Designing a minibinder against a DUF3795 domain-containing protein

The site on this DUF3795 domain-containing protein from Bacteroidota poses a mixed chemical problem. Methionines, leucines and isoleucines lie among lysines, arginines and loops with exposed backbone, so a binder has to cover greasy surface without stranding polar groups. All structures and binding outcomes here are computed predictions, and none is measured in an assay.

Target sequence: MQLEELVNHKLFAYCGLYCSSCSVYNLSQEDPSKLQAIANRLNQSIEETRCNGCRSDKVSLHCSSCELKDCAISRGINFCSECSDYPCDELKSFQSRMPHRAELFESLDFLKNHSLEEWEAKMVADFSCCDCGTINSPYNISCRKCAAIPGSPFIERNLEKIKQQLGILMK

Starting binder: NKKPKPFLKILNSYPFIDISQVMLMITLMKEHGYYSKKLDDIYEELEDIIDNKYSSEEVEKKFDEAYKKLKKLLQ

This is the structural model for those sequences.
């Protein structure tokens, strides 16, 4: 498989996020009917909400105008870590809007020095429940399947920082 | 009584936050001095979902109802 074909068939976002740890992606694959509540909150249909991955031909409507994806495509790069302006202000703003993106730059820096296969293995390890192996999102404080706490090694490492950042925003 | 606008912004920007994350947010609101009977009632609704064996469809419905109440309360 050519590198470009491998990247295009993998669940690698341009921005350092991992599609298999996204709730919209997971529900789209596991049971699209469970998207109904999310779709209602977005004022969209289930079909408009469904996602097959950031690089696929089916991306959720609320992600359809992602500036980071559009920028990477326009520059002909596969990841923001490959950009000569990395880490740019748009990427820093994207990371800071959600405390749960705490490891975005660690993810992108890892890609600079490791293979895609090594990066994917790291993502799986970081978001898999230690008890049942379910891949969780950064927002799953407990595992979405077995309720174990923490829901992932990502949460174990970052929960205190996430709580602190949310607390600062409340002041 | 202040409303924690940053949490409303998060809810509006990421509508698939799960029950465990929402319960954490409510705990943090209370720790930072935001008190409301309605907030306590919403937390209890979320606990009810966790503590009981509702069907998958009923869990989704109950969570969506609690989420809407929280969003309205924070506006």
């Amino acid at each position: 498989m050519q590198l470009e074909e491998l990247v295009n068939h993998k669940l690698f976002a341009y921005c350092g996020l991992y599609c298999s740890s996204c709730s919209v992606y997971n529900l789209s694959q596991e049971d699209p009917s469970k998207l109904q509540a999310i779709a209602n909150r977005l004022n969209q249909s289930i079909e408009e909400t469904r996602c097959n991955g950031c690089r696929s031909d089916k991306v959720s409507l609320h992600c359809s105008s992602c500036e980071l994806k559009d920028c990477a495509i326009s520059r002909g790069i596969n990841f923001c870590s490959e950009c000569s302006d990395y880490p740019c202000d748009e990427l820093k703003s994207f990371q800071s809007r959600m405390p749960h993106r705490a490891e975005l730059f660690e993810s992108l820096d890892f890609l600079k020095n490791h293979s895609l296969e090594e990066w994917e293995a790291k993502m799986v390890a970081d978001f898999s429940c230690c008890d049942c192996g379910t891949i969780n999102s950064p927002y799953n404080i407990s595992c979405r399947k077995c309720a174990a706490i923490p829901g992932s090694p990502f949460i174990e490492r970052n929960l205190e920082k996430i709580k602190q950042q949310l607390g600062i925003l409340m002041k | 009584n202040k409303k924690p606008k940053p949490f409303l912004k998060i809810l509006n920007s990421y509508p698939f936050i799960d029950i465990s994350q929402v319960m954490l947010m409510i705990t943090l609101m209370k720790e930072h001095g935001y008190y409301s009977k309605k907030l306590d009632d919403i937390y209890e609704e979320l606990e009810d979902i966790i503590d009981n064996k509702y069907s998958s469809e009923e869990v989704e419905k109950k969570f969506d109802e609690a989420y809407k109440k929280l969003k309205k309360l924070l506006q």

The binder is a 75-residue helical protein. Each trial is compared with the baseline, the best design up to that point.

Trial 1 is P15D+H32R+S56Q. The binder's loop residue P15 lies against target R41 and L42, with a backbone hydrogen bond to R41. In the binder's helices, H32 touches target G167 and S56 hydrogen bonds to target K34. If these mutations go ahead, the baseline is predicted to remain the better binder. The pose shifts: D15 moves to target M98 and H100, while binder Y14 leaves target M98 and Y139. R32 bonds to the backbone of target G167, and Q56 merely rests on target K34. Losing the rigid proline may let the loop slip.

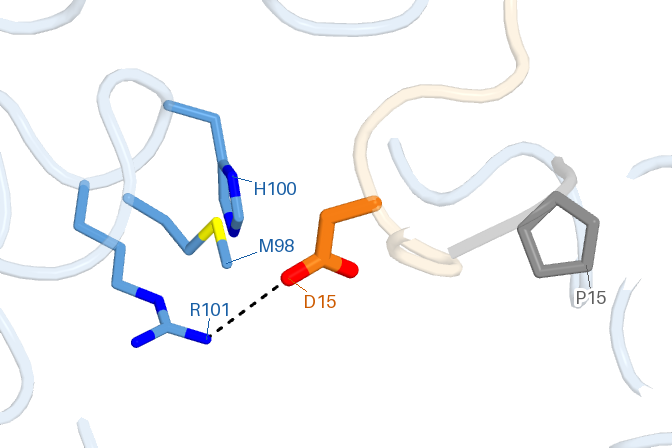
P15D near target M98, H100 and R101, with the old binder laid onto the new pose, the old side chain gray, the new one orange and target residues blue. These views use one predicted model apiece and draw its polar contacts as dashes; the text follows the consensus of the predictions, so the two can differ.

Trial 2 is F63L, in helix 4, where the phenylalanine only grazes target R41. Against the baseline, it is predicted to leave a far poorer binder. No reliable pose emerges, and so marginal a contact does not explain the loss.

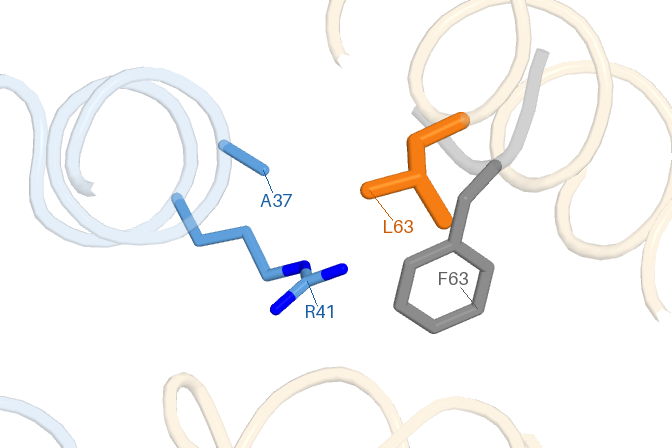
F63L with target A37 and R41.

Trial 3 is I17L+Q21N+L24P. Loop residue I17 has no consistent contact. In helix 2, Q21 hydrogen bonds to target H100 and touches I141, while L24 lies on target I141 and K163. Predicted recognition of the target is much poorer, and the variant finds no dependable placement. Proline probably disrupts the helix, though the shorter asparagine may also fail to reach target H100.

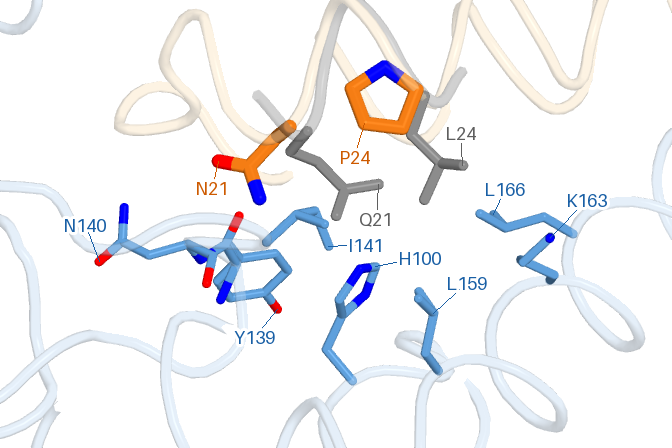
Q21N and L24P on the earlier pose, near target H100, I141 and K163.

Trial 4 is P6K+Y14M+K37D+F63T. P6 in helix 1 brushes target L169 and M170, Y14 rests on target M98 and Y139, K37 in helix 3 has no regular partner, and F63 grazes target R41. The set is a large predicted loss for binding. With no credible pose, the contacts cannot single out a cause.

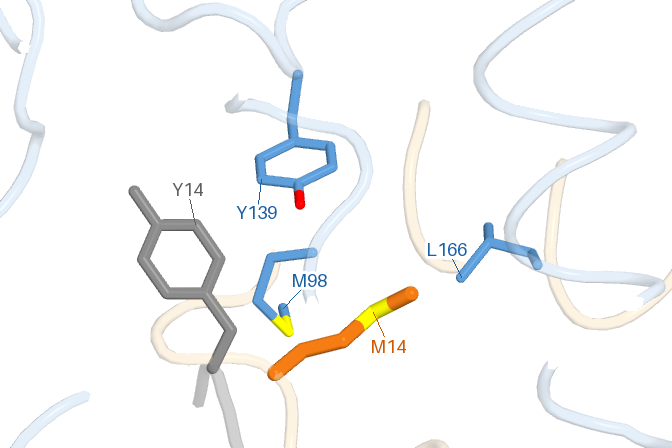
Y14M with target M98, Y139 and L166.

Trial 5 is Y67D, at a helix 4 tyrosine that lies against target R41. With it, the baseline is expected to be the better binder by a wide margin. The complex has no settled arrangement. Although aspartate complements arginine in charge, it is short and lacks the ring that probably supports this arginine and the binder's own helices.

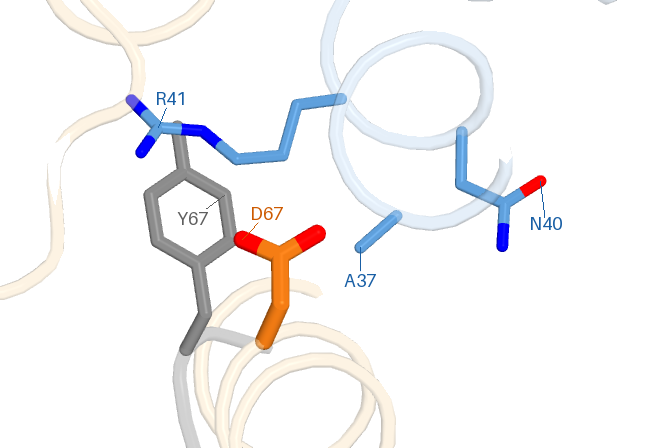
Y67D with target A37, N40 and R41.

Trial 6 is F16Q+M29L+E60R. Loop residue F16 sits among target V24, I38 and H62, M29 in helix 2 skims target M170, and E60 in helix 4 meets target K34. These mutations are predicted to leave a poorer binder, whose placement is uncertain. Arginine facing a target lysine may be repelled, but the ring at position 16 disappears too, and the effects cannot be separated.

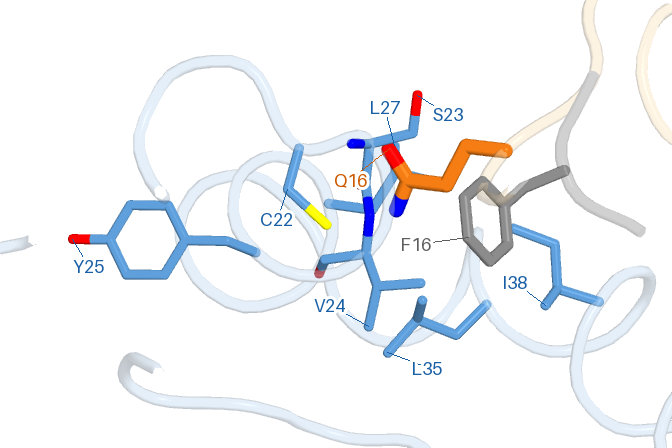
F16Q on the earlier pose, near target S23, V24 and I38.

Trial 7 is D18S, in the loop, where the aspartate hydrogen bonds to target N140. Predicted recognition stays intact, and the baseline is kept. S18 bonds to the backbone of target Y139 instead, which suggests that a small polar side chain can serve here without a charge.

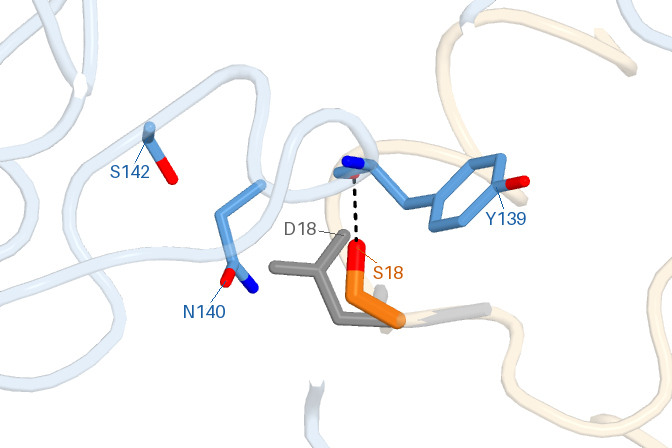
D18S with target Y139, N140 and S142.

Trial 8 is Y14M alone, at the loop position resting on target M98 and Y139. It is a predicted gain for binding and becomes the baseline. M14 keeps both partners, and binder M25 now settles against target M170. Flexible, nonpolar methionine may fit this patch more easily than a rigid ring with a hydroxyl.

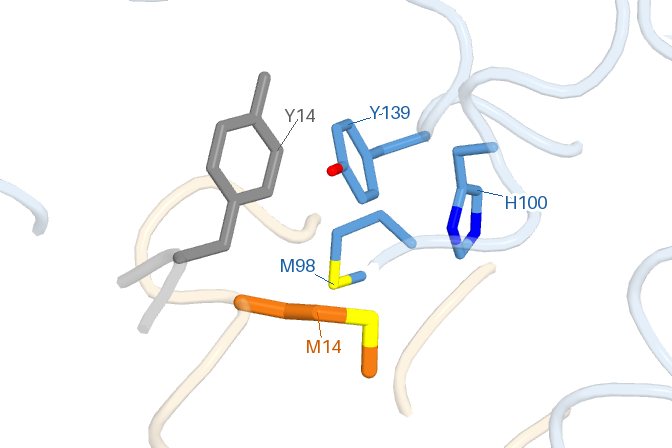
Y14M with target M98, H100 and Y139.

Trial 9 is S13M+S20H+F63T. S13 in helix 1 just reaches target M98, S20 in helix 2 hydrogen bonds to the backbone of target I141 and S142, and F63 grazes target R41. If these go ahead, the baseline is predicted to be outperformed, so all three are carried forward. M13 lies against target M98, H20 covers target I141 and I149, and T63 makes no lasting contact. Binder M14 trades target Y139 for L166. Added nonpolar contact plausibly outweighs the lost hydrogen bonds, though no one mutation can take the credit. Position 63 evidently need not be aromatic in this setting.

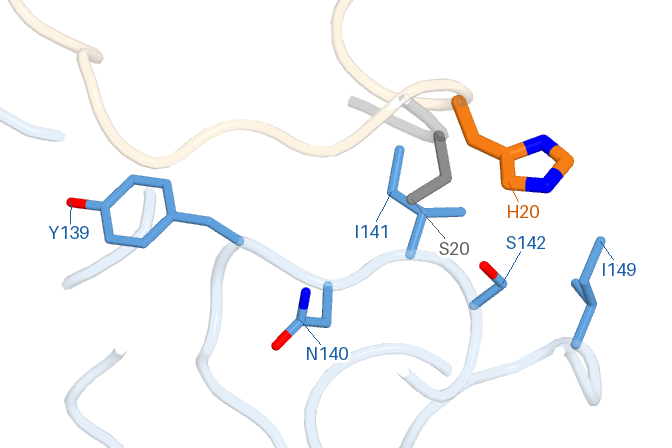
S20H with target I141, S142 and I149.

Trial 10 is L28K, at a helix 2 leucine nestled against target L166 and M170. Against the baseline, it is predicted to leave a much weaker binder. No reliable pose remains, probably because a charged amine is a poor substitute for leucine on this greasy surface.

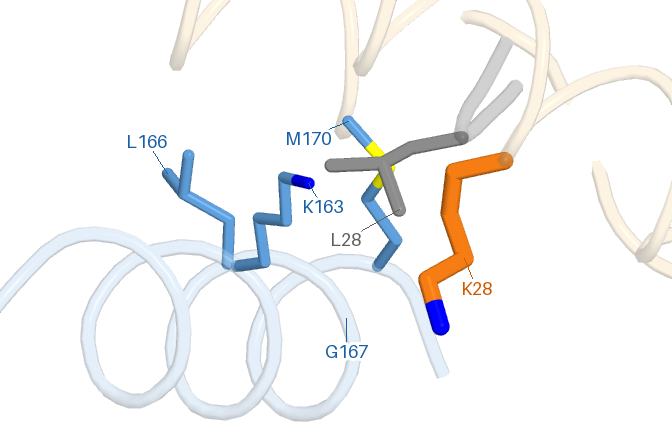
L28K on the earlier pose, with target K163, L166, G167 and M170.

Trial 11 is F7I+I17V+Q21R. F7 in helix 1 leans on target M170, I17 brushes target R41 and Y139, and Q21 bonds to target H100 beside I141. Modelled recognition is far poorer, with no trustworthy complex. Arginine may be too large for the glutamine's place, or the smaller side chains may loosen the packing.

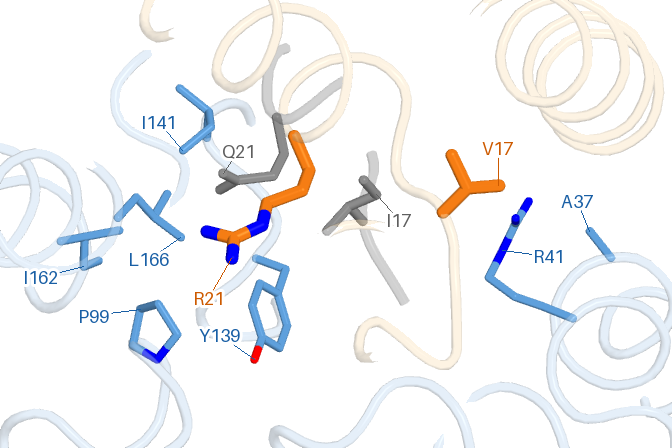
Q21R and I17V with target R41, P99, Y139 and I141.

Trial 12 is F7L+L24M+E57A. F7 touches target M170, L24 now touches target K163, and E57 in helix 4 forms a salt bridge with target K34. The combination is a predicted loss for binding. L7 still meets target M170 and M24 extends to target I141 and L159, but the salt bridge is gone and binder M14 leaves target M98. Those losses, or the missing ring, may cost more than the wider contact returns.

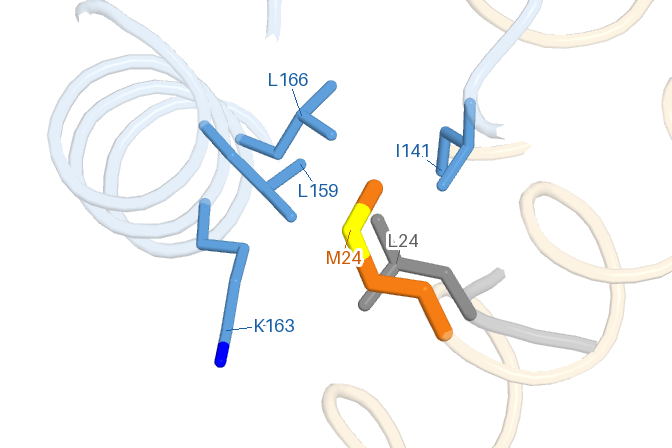
L24M with target I141, L159, K163 and L166.

Trial 13 is L28G, again at the leucine on target L166 and M170. The baseline is expected to be by far the better binder. The variant has no dependable pose. Glycine adds no charge, so together with L28K this points to a need for nonpolar bulk, although glycine can also weaken a helix.

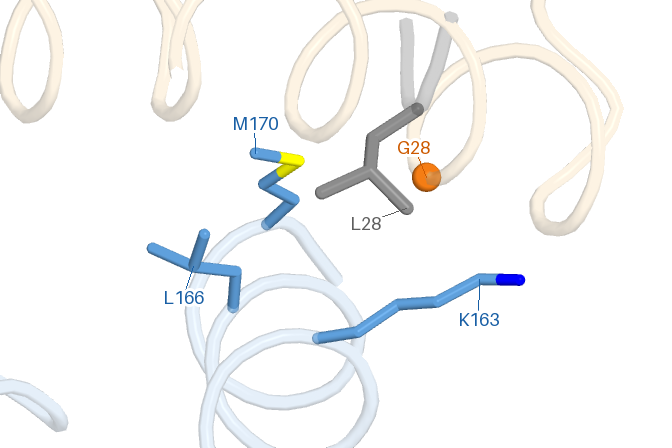
L28G with target K163, L166 and M170.

Trial 14 is P6K+L24I+M25F+S56I. P6 has no consistent contact at this stage, L24 touches target K163, M25 in helix 2 lies on target L166 and M170, and S56 bonds to the backbone of target K145. The set is predicted to give a better binder and becomes the baseline. K6 lies along target M170 and K171 and bonds to the latter's backbone. I24 spans target I141, L159 and K163, F25 rests on target M170, and I56 covers target R144, K145 and C146. Binder P15 moves from target R41 to Y139. Broader packing is the likely benefit, though the individual shares are unknown. With P6K, Y14M and F63T now all accepted, suspicion for trial 4 falls on K37D, but the surrounding sequence differs.

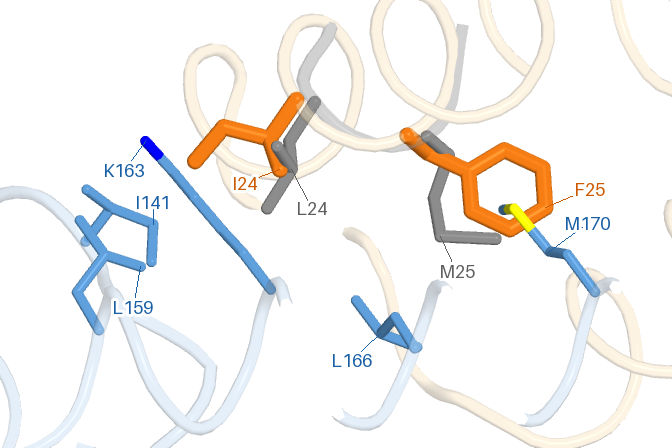
L24I and M25F with target I141, L159, K163, L166 and M170.

Trial 15 is F16Q+I17L+I50R. F16 now touches target Y139 and bonds through its backbone to target R41, I17 skims target S23, I38 and R41, and I50 in helix 3 has no regular partner. Predicted recognition is essentially unchanged, and the baseline stays. Q16 hydrogen bonds to target S23 and still touches Y139, the backbones of binder P15 and L17 bond to target R41, and R50 makes no steady contact. New polar bonds appear to compensate for the ring.

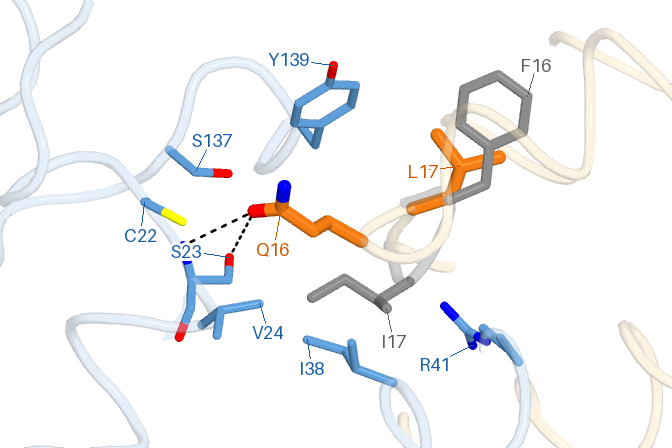
F16Q and I17L, with the old binder laid onto the new pose, near target S23, R41 and Y139.

Trial 16 is H20D+H32Q+E47Q+I56S. H20 covers target I141 and I149, H32 bonds to the backbone of target G167 and touches M170, E47 in helix 3 has no consistent contact, and I56 covers target R144 through C146. This is a large predicted loss for binding. D20 gains a bond to the backbone of target I141 but loses I149, Q32 keeps the bond to target G167, Q47 remains unengaged, and S56 only brushes target R144. Binder M14 also leaves target M98, P99 and Y139. Small polar side chains probably give up too much packing.

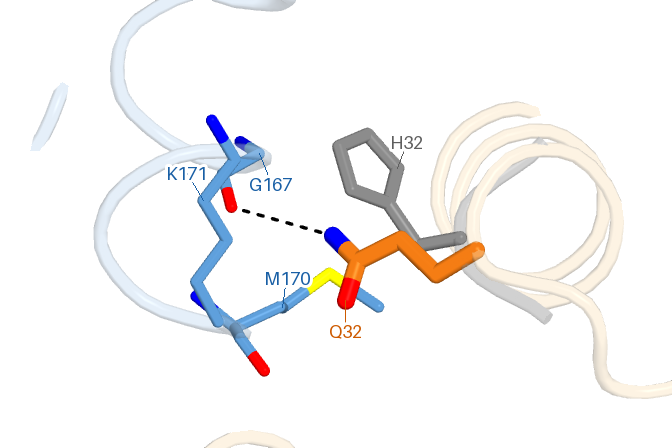
H32Q with target G167, M170 and K171.

The best design comes from trial 14 and carries P6K+S13M+Y14M+S20H+L24I+M25F+S56I+F63T. It is predicted to bind far better than the start, with a confidently modelled interface.

Final binder: NKKPKKFLKILNMMPFIDIHQVMIFITLMKEHGYYSKKLDDIYEELEDIIDNKYSIEEVEKKTDEAYKKLKKLLQ

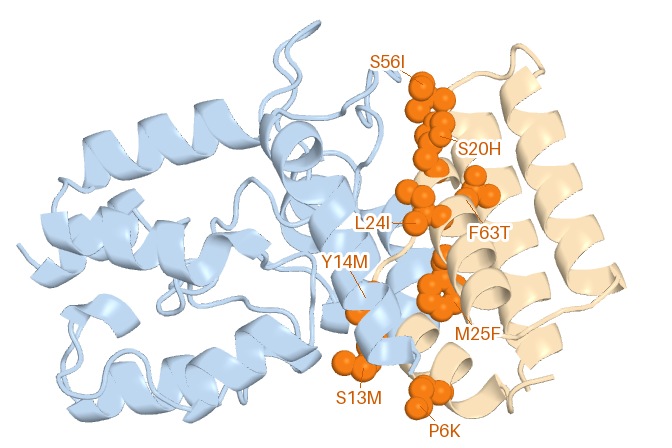
The final complex, with the target pale blue, the binder pale orange and the side chains that differ from the start as orange spheres.

The predictions favor broad nonpolar coverage of this target. Binder F7, I10, F25 and L28 gather around target M170, with L28 also on target L166, and M13 and M14 cover target M98. Single mutations give the firmest guidance: leucine at 28, methionine at 14 and tyrosine at 67 against target R41. Evidence from combinations favors histidine at 20 and isoleucine at 24 around target I141, and isoleucine at 56 on the target's R144 to C146 loop.

Polar contacts complete the modelled interface, with binder Q21 bonded to target H100, H32 to the backbone of target G167, and D64 paired with target R41. Position 18 accepts aspartate or serine on the starting design, and position 16 can take glutamine in a suitable context. The predictions argue against lysine or glycine at 28, aspartate at 67 and leucine at 63. Less directly, they discourage proline within helix 2, replacing F7, P15 or Q21, and shrinking positions 20 and 56 to small polar side chains.